Engineer: The target is glutamate 5-kinase from Gammaproteobacteria, possibly a single domain of it.

Its sequence is: MGLRDDLQADLADAFNTDLSDAVTAFTGTRTVASDTDDGIDDWMLPPDAVTDSTLTYSGRGVFDKKFYEDKESATIQITDVLLTCLQNEITEAPYFDDKINGYRVITVTPDPANTSYDIQLRQV

The starting minibinder, 66 residues long, is: DAYLESEQRIAGLYFRLTRMLIDEYAAGGDREPLEKARFVARRLKEKFPDDPNMAIYAAYVEPRIN

Backbone model:
Amino acid sequence: MGLRDDLQADLADAFNTDLSDAVTAFTGTRTVASDTDDGIDDWMLPPDAVTDSTLTYSGRGVFDKKFYEDKESATIQITDVLLTCLQNEITEAPYFDDKINGYRVITVTPDPANTSYDIQLRQV
Amino acid sequence: DAYLESEQRIAGLYFRLTRMLIDEYAAGGDREPLEKARFVARRLKEKFPDDPNMAIYAAYVEPRIN
């Protein structure tokens, strides 16, 4: 079959050629609570043993600062930025409240074939 | 059907890049963004001639790059 693979290849080709001037690298971060939920209460640990950690990921994509300009709603601000990236090039799936290049992630919408993400970004 | 929608996302990237370049040209008057917009718009028509948004292409893009 391979239709998903074909679409993925088409998108990567577009990123490498026709769209290459618009494609930029980005870095995302997520604060992840310490994974110590194995039955040990925080009061039993030294204060410096209970810390959050930072998940870091990277990718490349197209930032569109005008996509939302005419789409204001309860969930969209006109200054929001749409980031479109490839699923197989991002090292971690983005999620709500992540930070990407200083923006906060509001929504993450894969395409129906699961080849890309459309990521709604908001200025912090 | 799902694959058509995914293909439309790709075509949408070409439309959005073309719009961004047209806006850059309109703001600054430099020829480089205009020439890039022409290139991307041509590729969009070649790759996605049946995309449902081609009416927007004719109404918005063509008058601004030609």

What is the site like?

Analyst: It combines nonpolar target residues, including Leu7, Leu11, Leu19, Ala22 and Val62, with many aspartates, including Asp18, Asp21, Asp64 and Asp111. The binder lays its first helix across them, with some help from its second. All structures and binding effects here are computed, not measured. Each substitution is compared with the parent sequence, the best design at that point.

Engineer: The first trial is Arg16 to Glu in the binder's first helix. The arginine forms a salt bridge with target Asp64, lies against Phe67 and hydrogen-bonds to Thr84. Would the substitution be worth keeping?

Analyst: No, predicted binding declines, and the variant cannot be placed reliably. Glutamate probably turns the attraction to target Asp64 into repulsion.

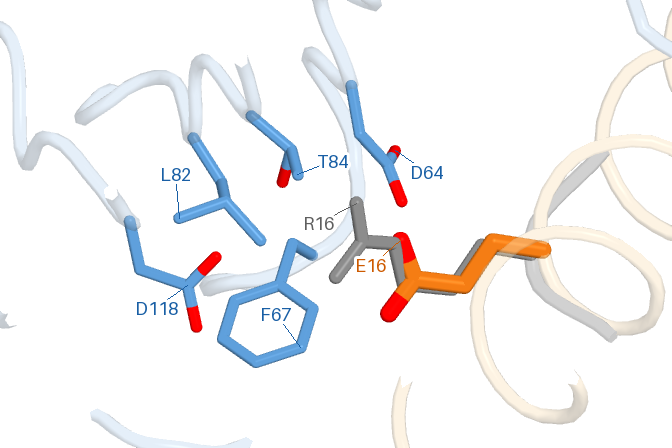
Binder Arg16 to Glu, with the old side chain gray, the new one orange, and target residues including Asp64, Phe67 and Thr84 blue. In every panel, a dashed line is a polar contact in that particular model; the text counts only contacts that most of the models share.

Engineer: Binder Arg19, on the same helix, has no steady target contact. Does Arg19 to His make the association less stable?

Analyst: No, modelled stability is about the same, so the parent sequence stays. Histidine finds no steady partner either, which may be why.

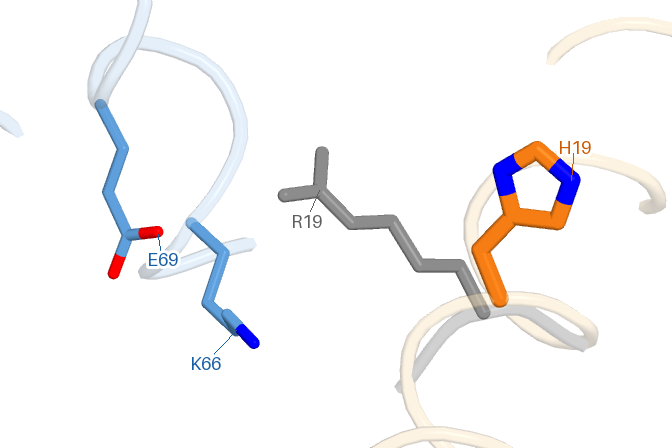
Binder Arg19 to His, with target Lys66 and Glu69.

Engineer: Binder Leu13, midway along that helix, rests on target Leu19 and Thr84. Does Leu13 to Gly strengthen or weaken the complex?

Analyst: It weakens the predicted complex and leaves its arrangement uncertain. Glycine removes the nonpolar side chain and may also loosen the helix.

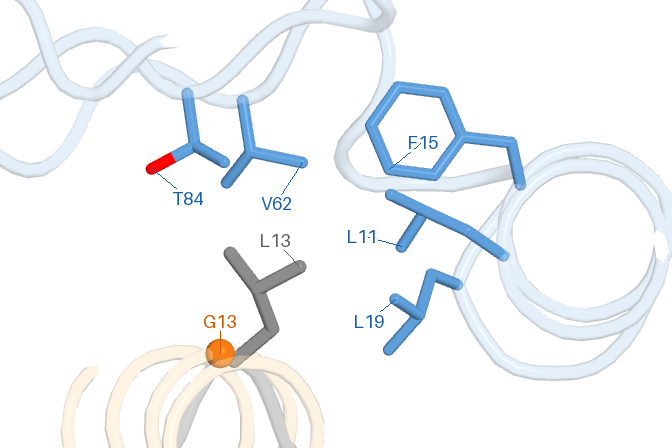
Binder Leu13 to Gly, laid onto the parent's pose, with target Leu19, Val62 and Thr84.

Engineer: Next door, binder Tyr14 touches target Ala14, Asp18 and Leu19 and hydrogen-bonds to that aspartate. Is poorer binding expected from Tyr14 to Met?

Analyst: Yes, weaker binding is predicted, and no dependable pose emerges. Methionine lacks both the flat ring and the hydroxyl, and either loss could matter.

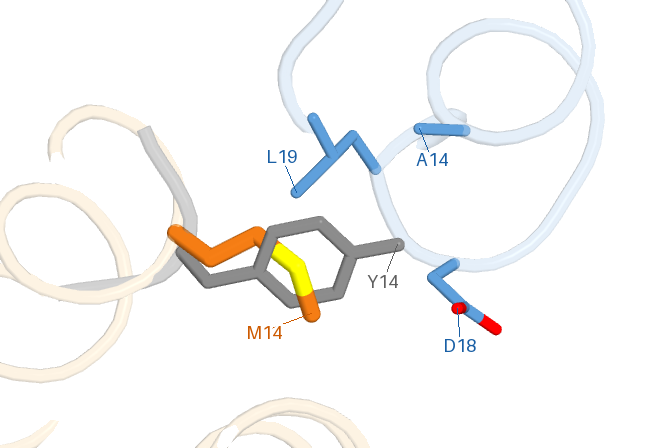
Binder Tyr14 to Met, laid onto the parent's pose, with target Ala14, Asp18 and Leu19.

Engineer: Back at the binder leucine over target Leu19 and Thr84, is Leu13 to Gln good or bad news?

Analyst: Bad news: predicted binding suffers, and the new contacts are unclear. Glutamine is close to leucine in size, but its polar amide probably suits this greasy patch poorly.

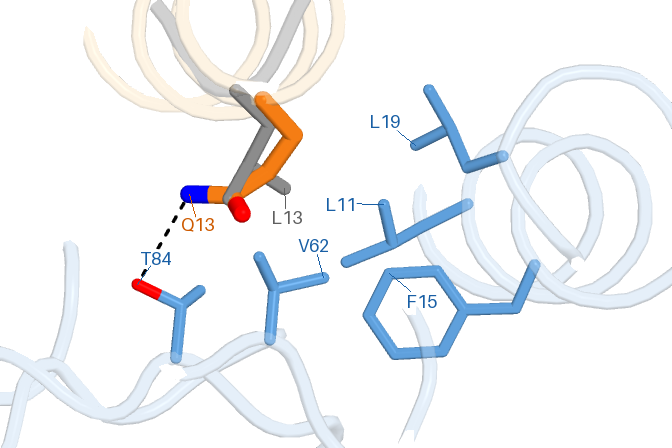
Binder Leu13 to Gln, with target Leu19, Val62 and Thr84.

Engineer: Binder Arg9, early in the first helix, touches target Asp111, forms a salt bridge with Asp118, and hydrogen-bonds to Ser116 and the Thr109 backbone. Would Arg9 to Thr be worth adopting?

Analyst: Not especially; computed binding barely changes, so arginine stays. Threonine only grazes target Asp111 and Ser116. Binder Arg19 gains a salt bridge to target Asp64, which may compensate, or the original network may simply contribute little.

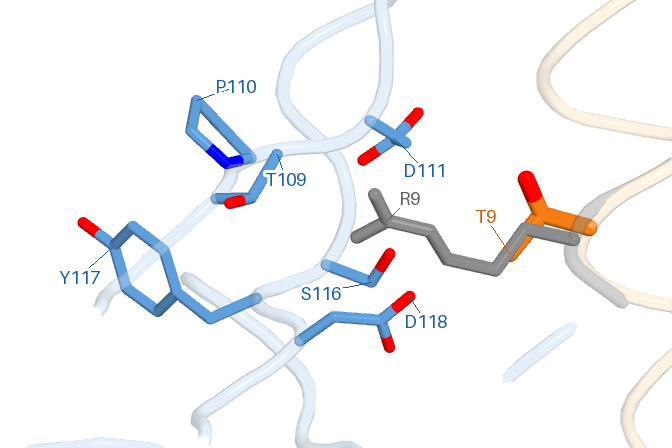
Binder Arg9 to Thr, with target Asp111, Ser116 and Asp118.

Engineer: Binder Leu21, late in the first helix, makes no consistent target contact. Does Leu21 to Phe destabilize the association?

Analyst: No, the predicted association becomes more stable, and Phe21 joins the parent sequence. The ring brushes target Asp21 and Ala22, while binder Lys36 trades its salt bridge with that aspartate for packing. The ring may cover the interface's edge, though such light contacts hardly explain the gain.

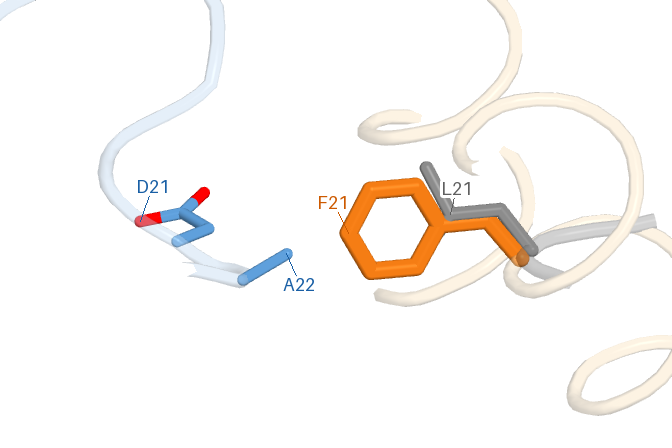
Binder Leu21 to Phe, with target Asp21 and Ala22.

Engineer: In this parent, binder Arg9 keeps its contacts and also hydrogen-bonds to the backbone of target Pro110. Does Arg9 to Trp make the complex stronger or weaker?

Analyst: Weaker, by prediction. Tryptophan lies against target Thr84, Asp111, Ser116 and Asp118, without the hydrogen bonds or salt bridge. Since threonine is tolerated, the likelier problem is a bulky ring in polar surroundings.

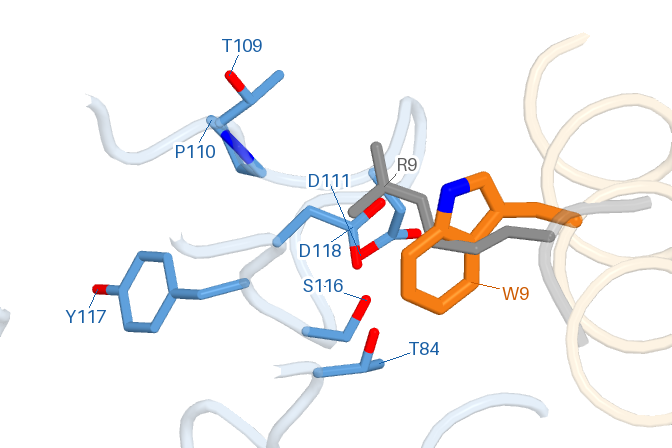
Binder Arg9 to Trp, with target Thr84, Asp111, Ser116 and Asp118.

Engineer: Binder Glu7, also in the first helix, has no regular partner on the target. Would Glu7 to Arg be worth keeping?

Analyst: Yes, predicted binding improves greatly, and Arg7 is carried forward. It only skims target Leu7 and Asp10, and binder Arg9 loses several contacts, so direct contacts do not account for the result. Reversing the charge plausibly helps near such an acidic surface.

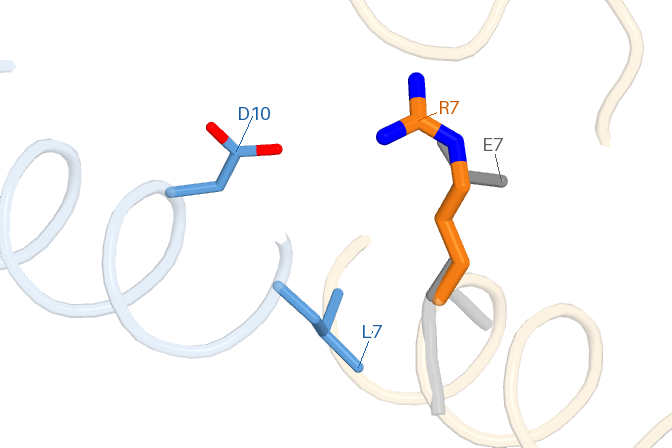
Binder Glu7 to Arg, with target Leu7 and Asp10.

Engineer: Binder Leu13 now touches target Val62 as well as Leu19 and Thr84. What is the news for Leu13 to Ala?

Analyst: Predicted binding suffers badly, with no trustworthy placement. Alanine favors helices, so the likely cause is a methyl group too short to fill leucine's space.

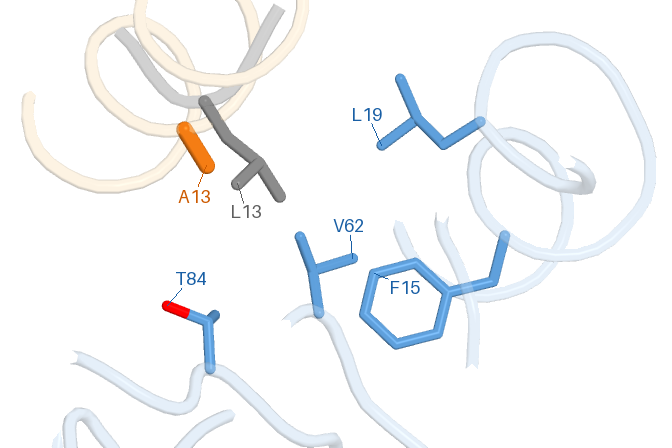
Binder Leu13 to Ala, with target Leu19, Val62 and Thr84.

Engineer: One turn along, binder Leu17 sits against target Leu19, Ala22 and Val62. Does Leu17 to Val strengthen or weaken the complex?

Analyst: It greatly strengthens the modelled complex, and Val17 enters the parent sequence. Valine meets the same three residues, and binder Met20 gains contact with target Val62. The shorter side chain may let the helix settle more snugly.

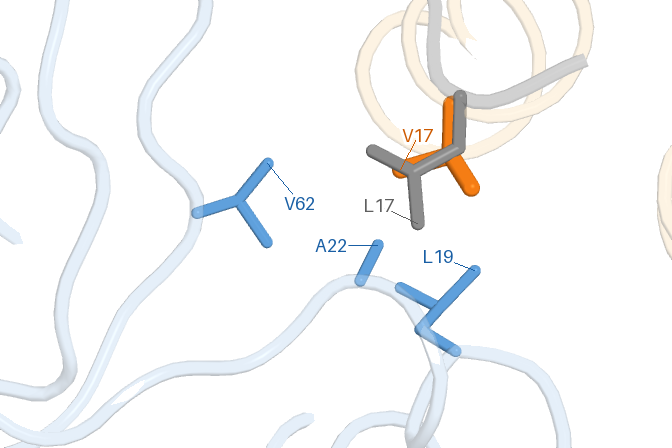
Binder Leu17 to Val, with target Leu19, Ala22 and Val62.

Engineer: Binder Arg9 now leans on target Asp111 and Pro112. Does Arg9 to Lys make the association less stable?

Analyst: No, computed stability is about the same, and the parent is unchanged. Lysine touches target Asp111 and forms a salt bridge with Asp118, so one flexible cation seems to serve as well as another.

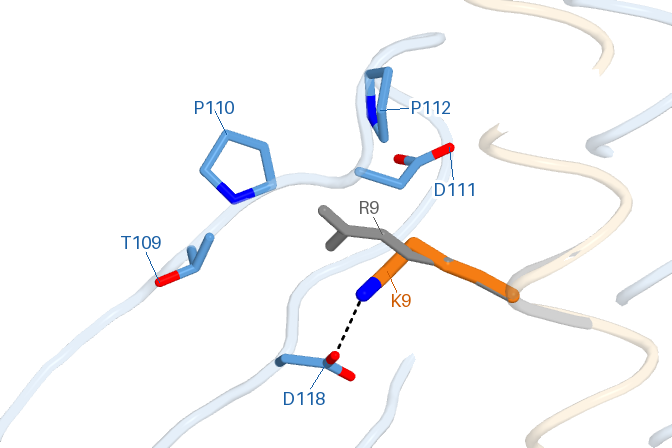
Binder Arg9 to Lys, with target Asp111, Pro112 and Asp118.

Engineer: On the second helix, binder Phe39 rests against target Asp18. Does Phe39 to Arg tighten or loosen the complex?

Analyst: Neither, in the predictions, so phenylalanine remains. Arginine forms a salt bridge with target Asp21 instead, perhaps an even trade at the edge of the site.

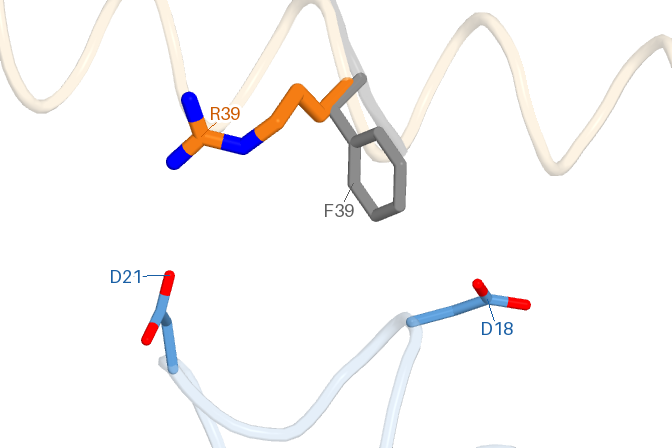
Binder Phe39 to Arg, with target Asp18 and Asp21.

Engineer: Binder Ala41, on that helix too, makes no steady target contact. Would one expect Ala41 to Trp to bind less well than the parent sequence?

Analyst: No, comparable binding is expected, and alanine stays. Even tryptophan finds no lasting contact, suggesting that this position lies outside the interface.

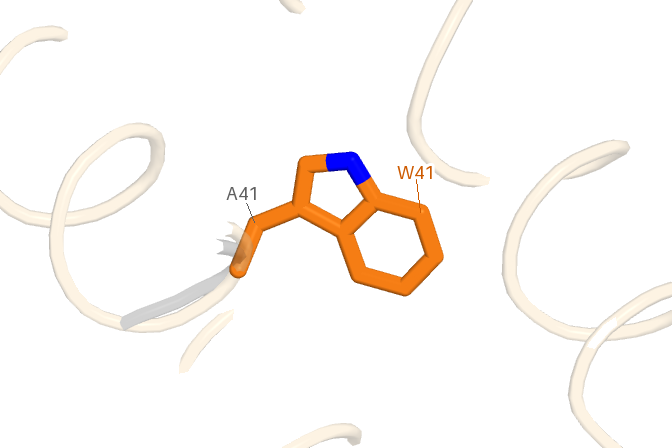
Binder Ala41 to Trp, with no target residue close enough to draw.

Engineer: Binder Leu13 still sits on target Leu19, Val62 and Thr84. Is Leu13 to Tyr good or bad news?

Analyst: Bad news: predicted binding falls sharply. Tyrosine touches target Leu11 and Thr84 and hydrogen-bonds to Ser116, but gives up target Leu19 and Val62. Binder Ser6 and Arg9 also lose packing. The ring is probably too large to sit where leucine does.

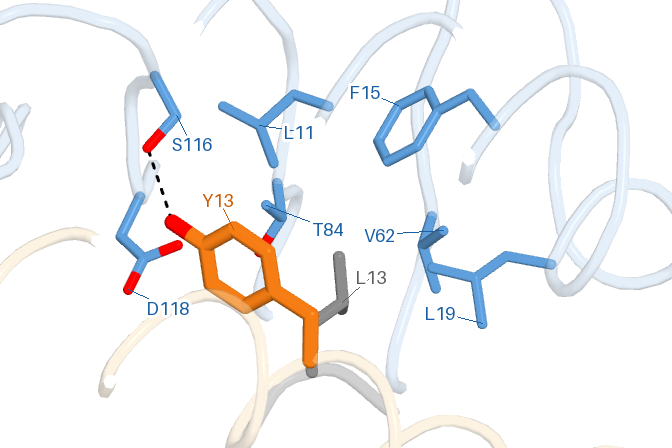
Binder Leu13 to Tyr, with target Leu11, Leu19, Val62, Thr84 and Ser116.

Engineer: Binder Val17 contacts target Leu19, Ala22 and Val62. Would Val17 to Phe be worth adopting?

Analyst: No, computed binding declines steeply. Phenylalanine reaches the same residues, but binder Leu13 and Met20 both lose target Val62, despite some new contacts elsewhere. With valine ahead of both leucine and phenylalanine, bulk here seems to prop the neighbors away.

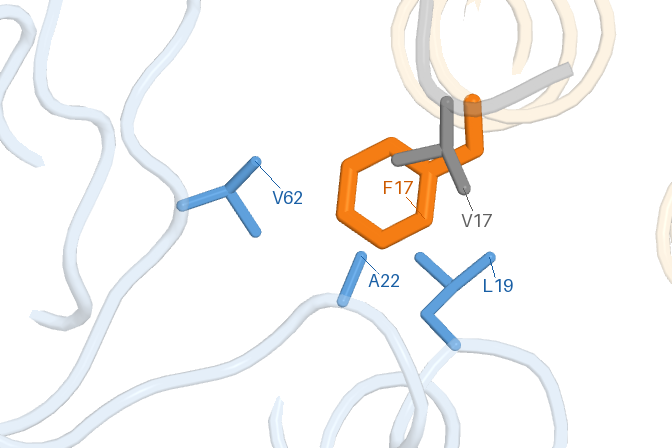
Binder Val17 to Phe, with target Leu19, Ala22 and Val62.

Engineer: Binder Arg43, in the second helix, lies against target Asp18 and forms a salt bridge with it. Does Arg43 to Met destabilize the association?

Analyst: No, predicted stability hardly moves, and the parent stands. Methionine keeps the packing without the salt bridge, which suggests that this charge pair adds little.

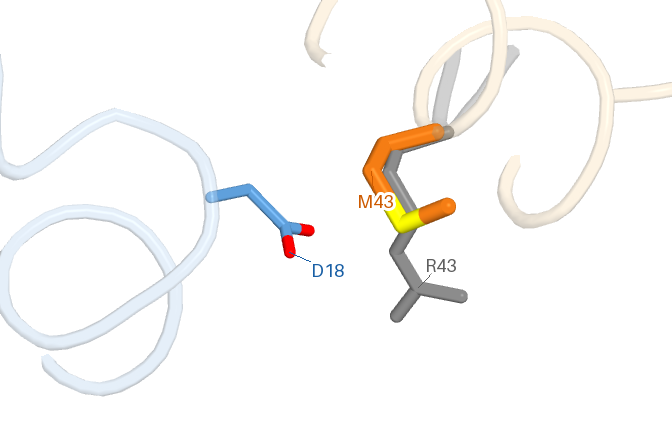
Binder Arg43 to Met, with target Asp18.

Engineer: Binder Phe39 still touches target Asp18. Is weaker binding predicted for Phe39 to Leu?

Analyst: No, similar binding is expected, so phenylalanine is retained. Leucine has no steady target contact, so the ring appears dispensable, as the arginine variant also suggests.

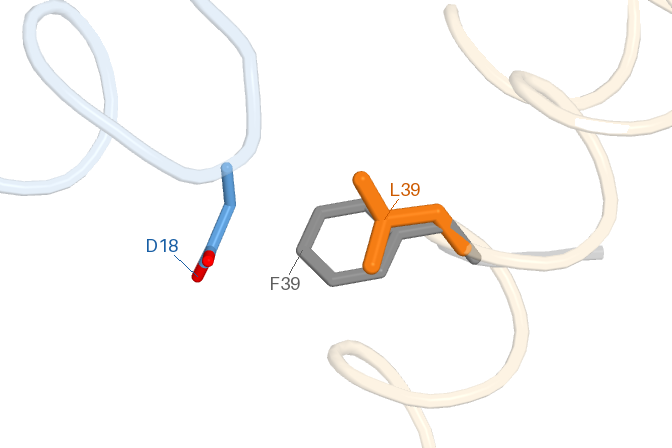
Binder Phe39 to Leu, with target Asp18.

Engineer: Which design ranks best overall?

Analyst: The one carrying Glu7 to Arg, Leu17 to Val and Leu21 to Phe. It is predicted to bind far better than the start, with a confidently modelled interface.

Its sequence is: DAYLESRQRIAGLYFRVTRMFIDEYAAGGDREPLEKARFVARRLKEKFPDDPNMAIYAAYVEPRIN

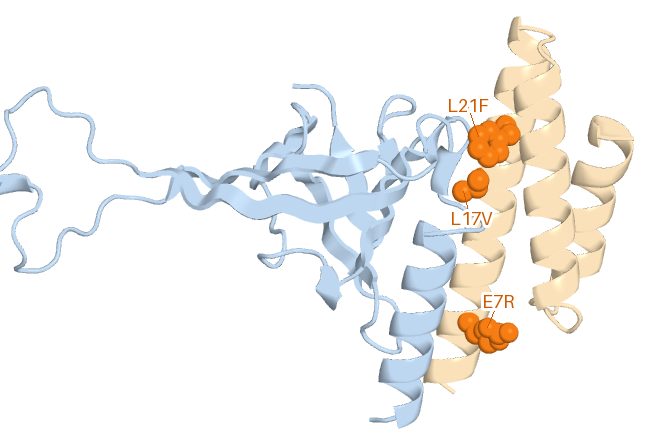
The whole final complex, with the target pale blue, the binder pale orange, and side chains that differ from the start as orange spheres.

Engineer: What does this target want from a binder?

Analyst: The predictions favor a closely fitted first helix, carried by binder positions 13, 14, 16 and 17. Leucine at 13 and a compact valine at 17 cover target Leu19 and Val62. Tyrosine at 14 offers a ring and a hydrogen bond to target Asp18, and arginine at 16 pairs with target Asp64. Around that core, they favor arginine over glutamate at binder position 7 and phenylalanine over leucine at 21. Binder positions 19, 39, 41 and 43 tolerate the substitutions tried, and 9 accepts arginine, lysine or threonine.

They disfavor a small, polar or oversized side chain at binder position 13, methionine at 14, a negative charge at 16, and bulky rings at 9 or 17.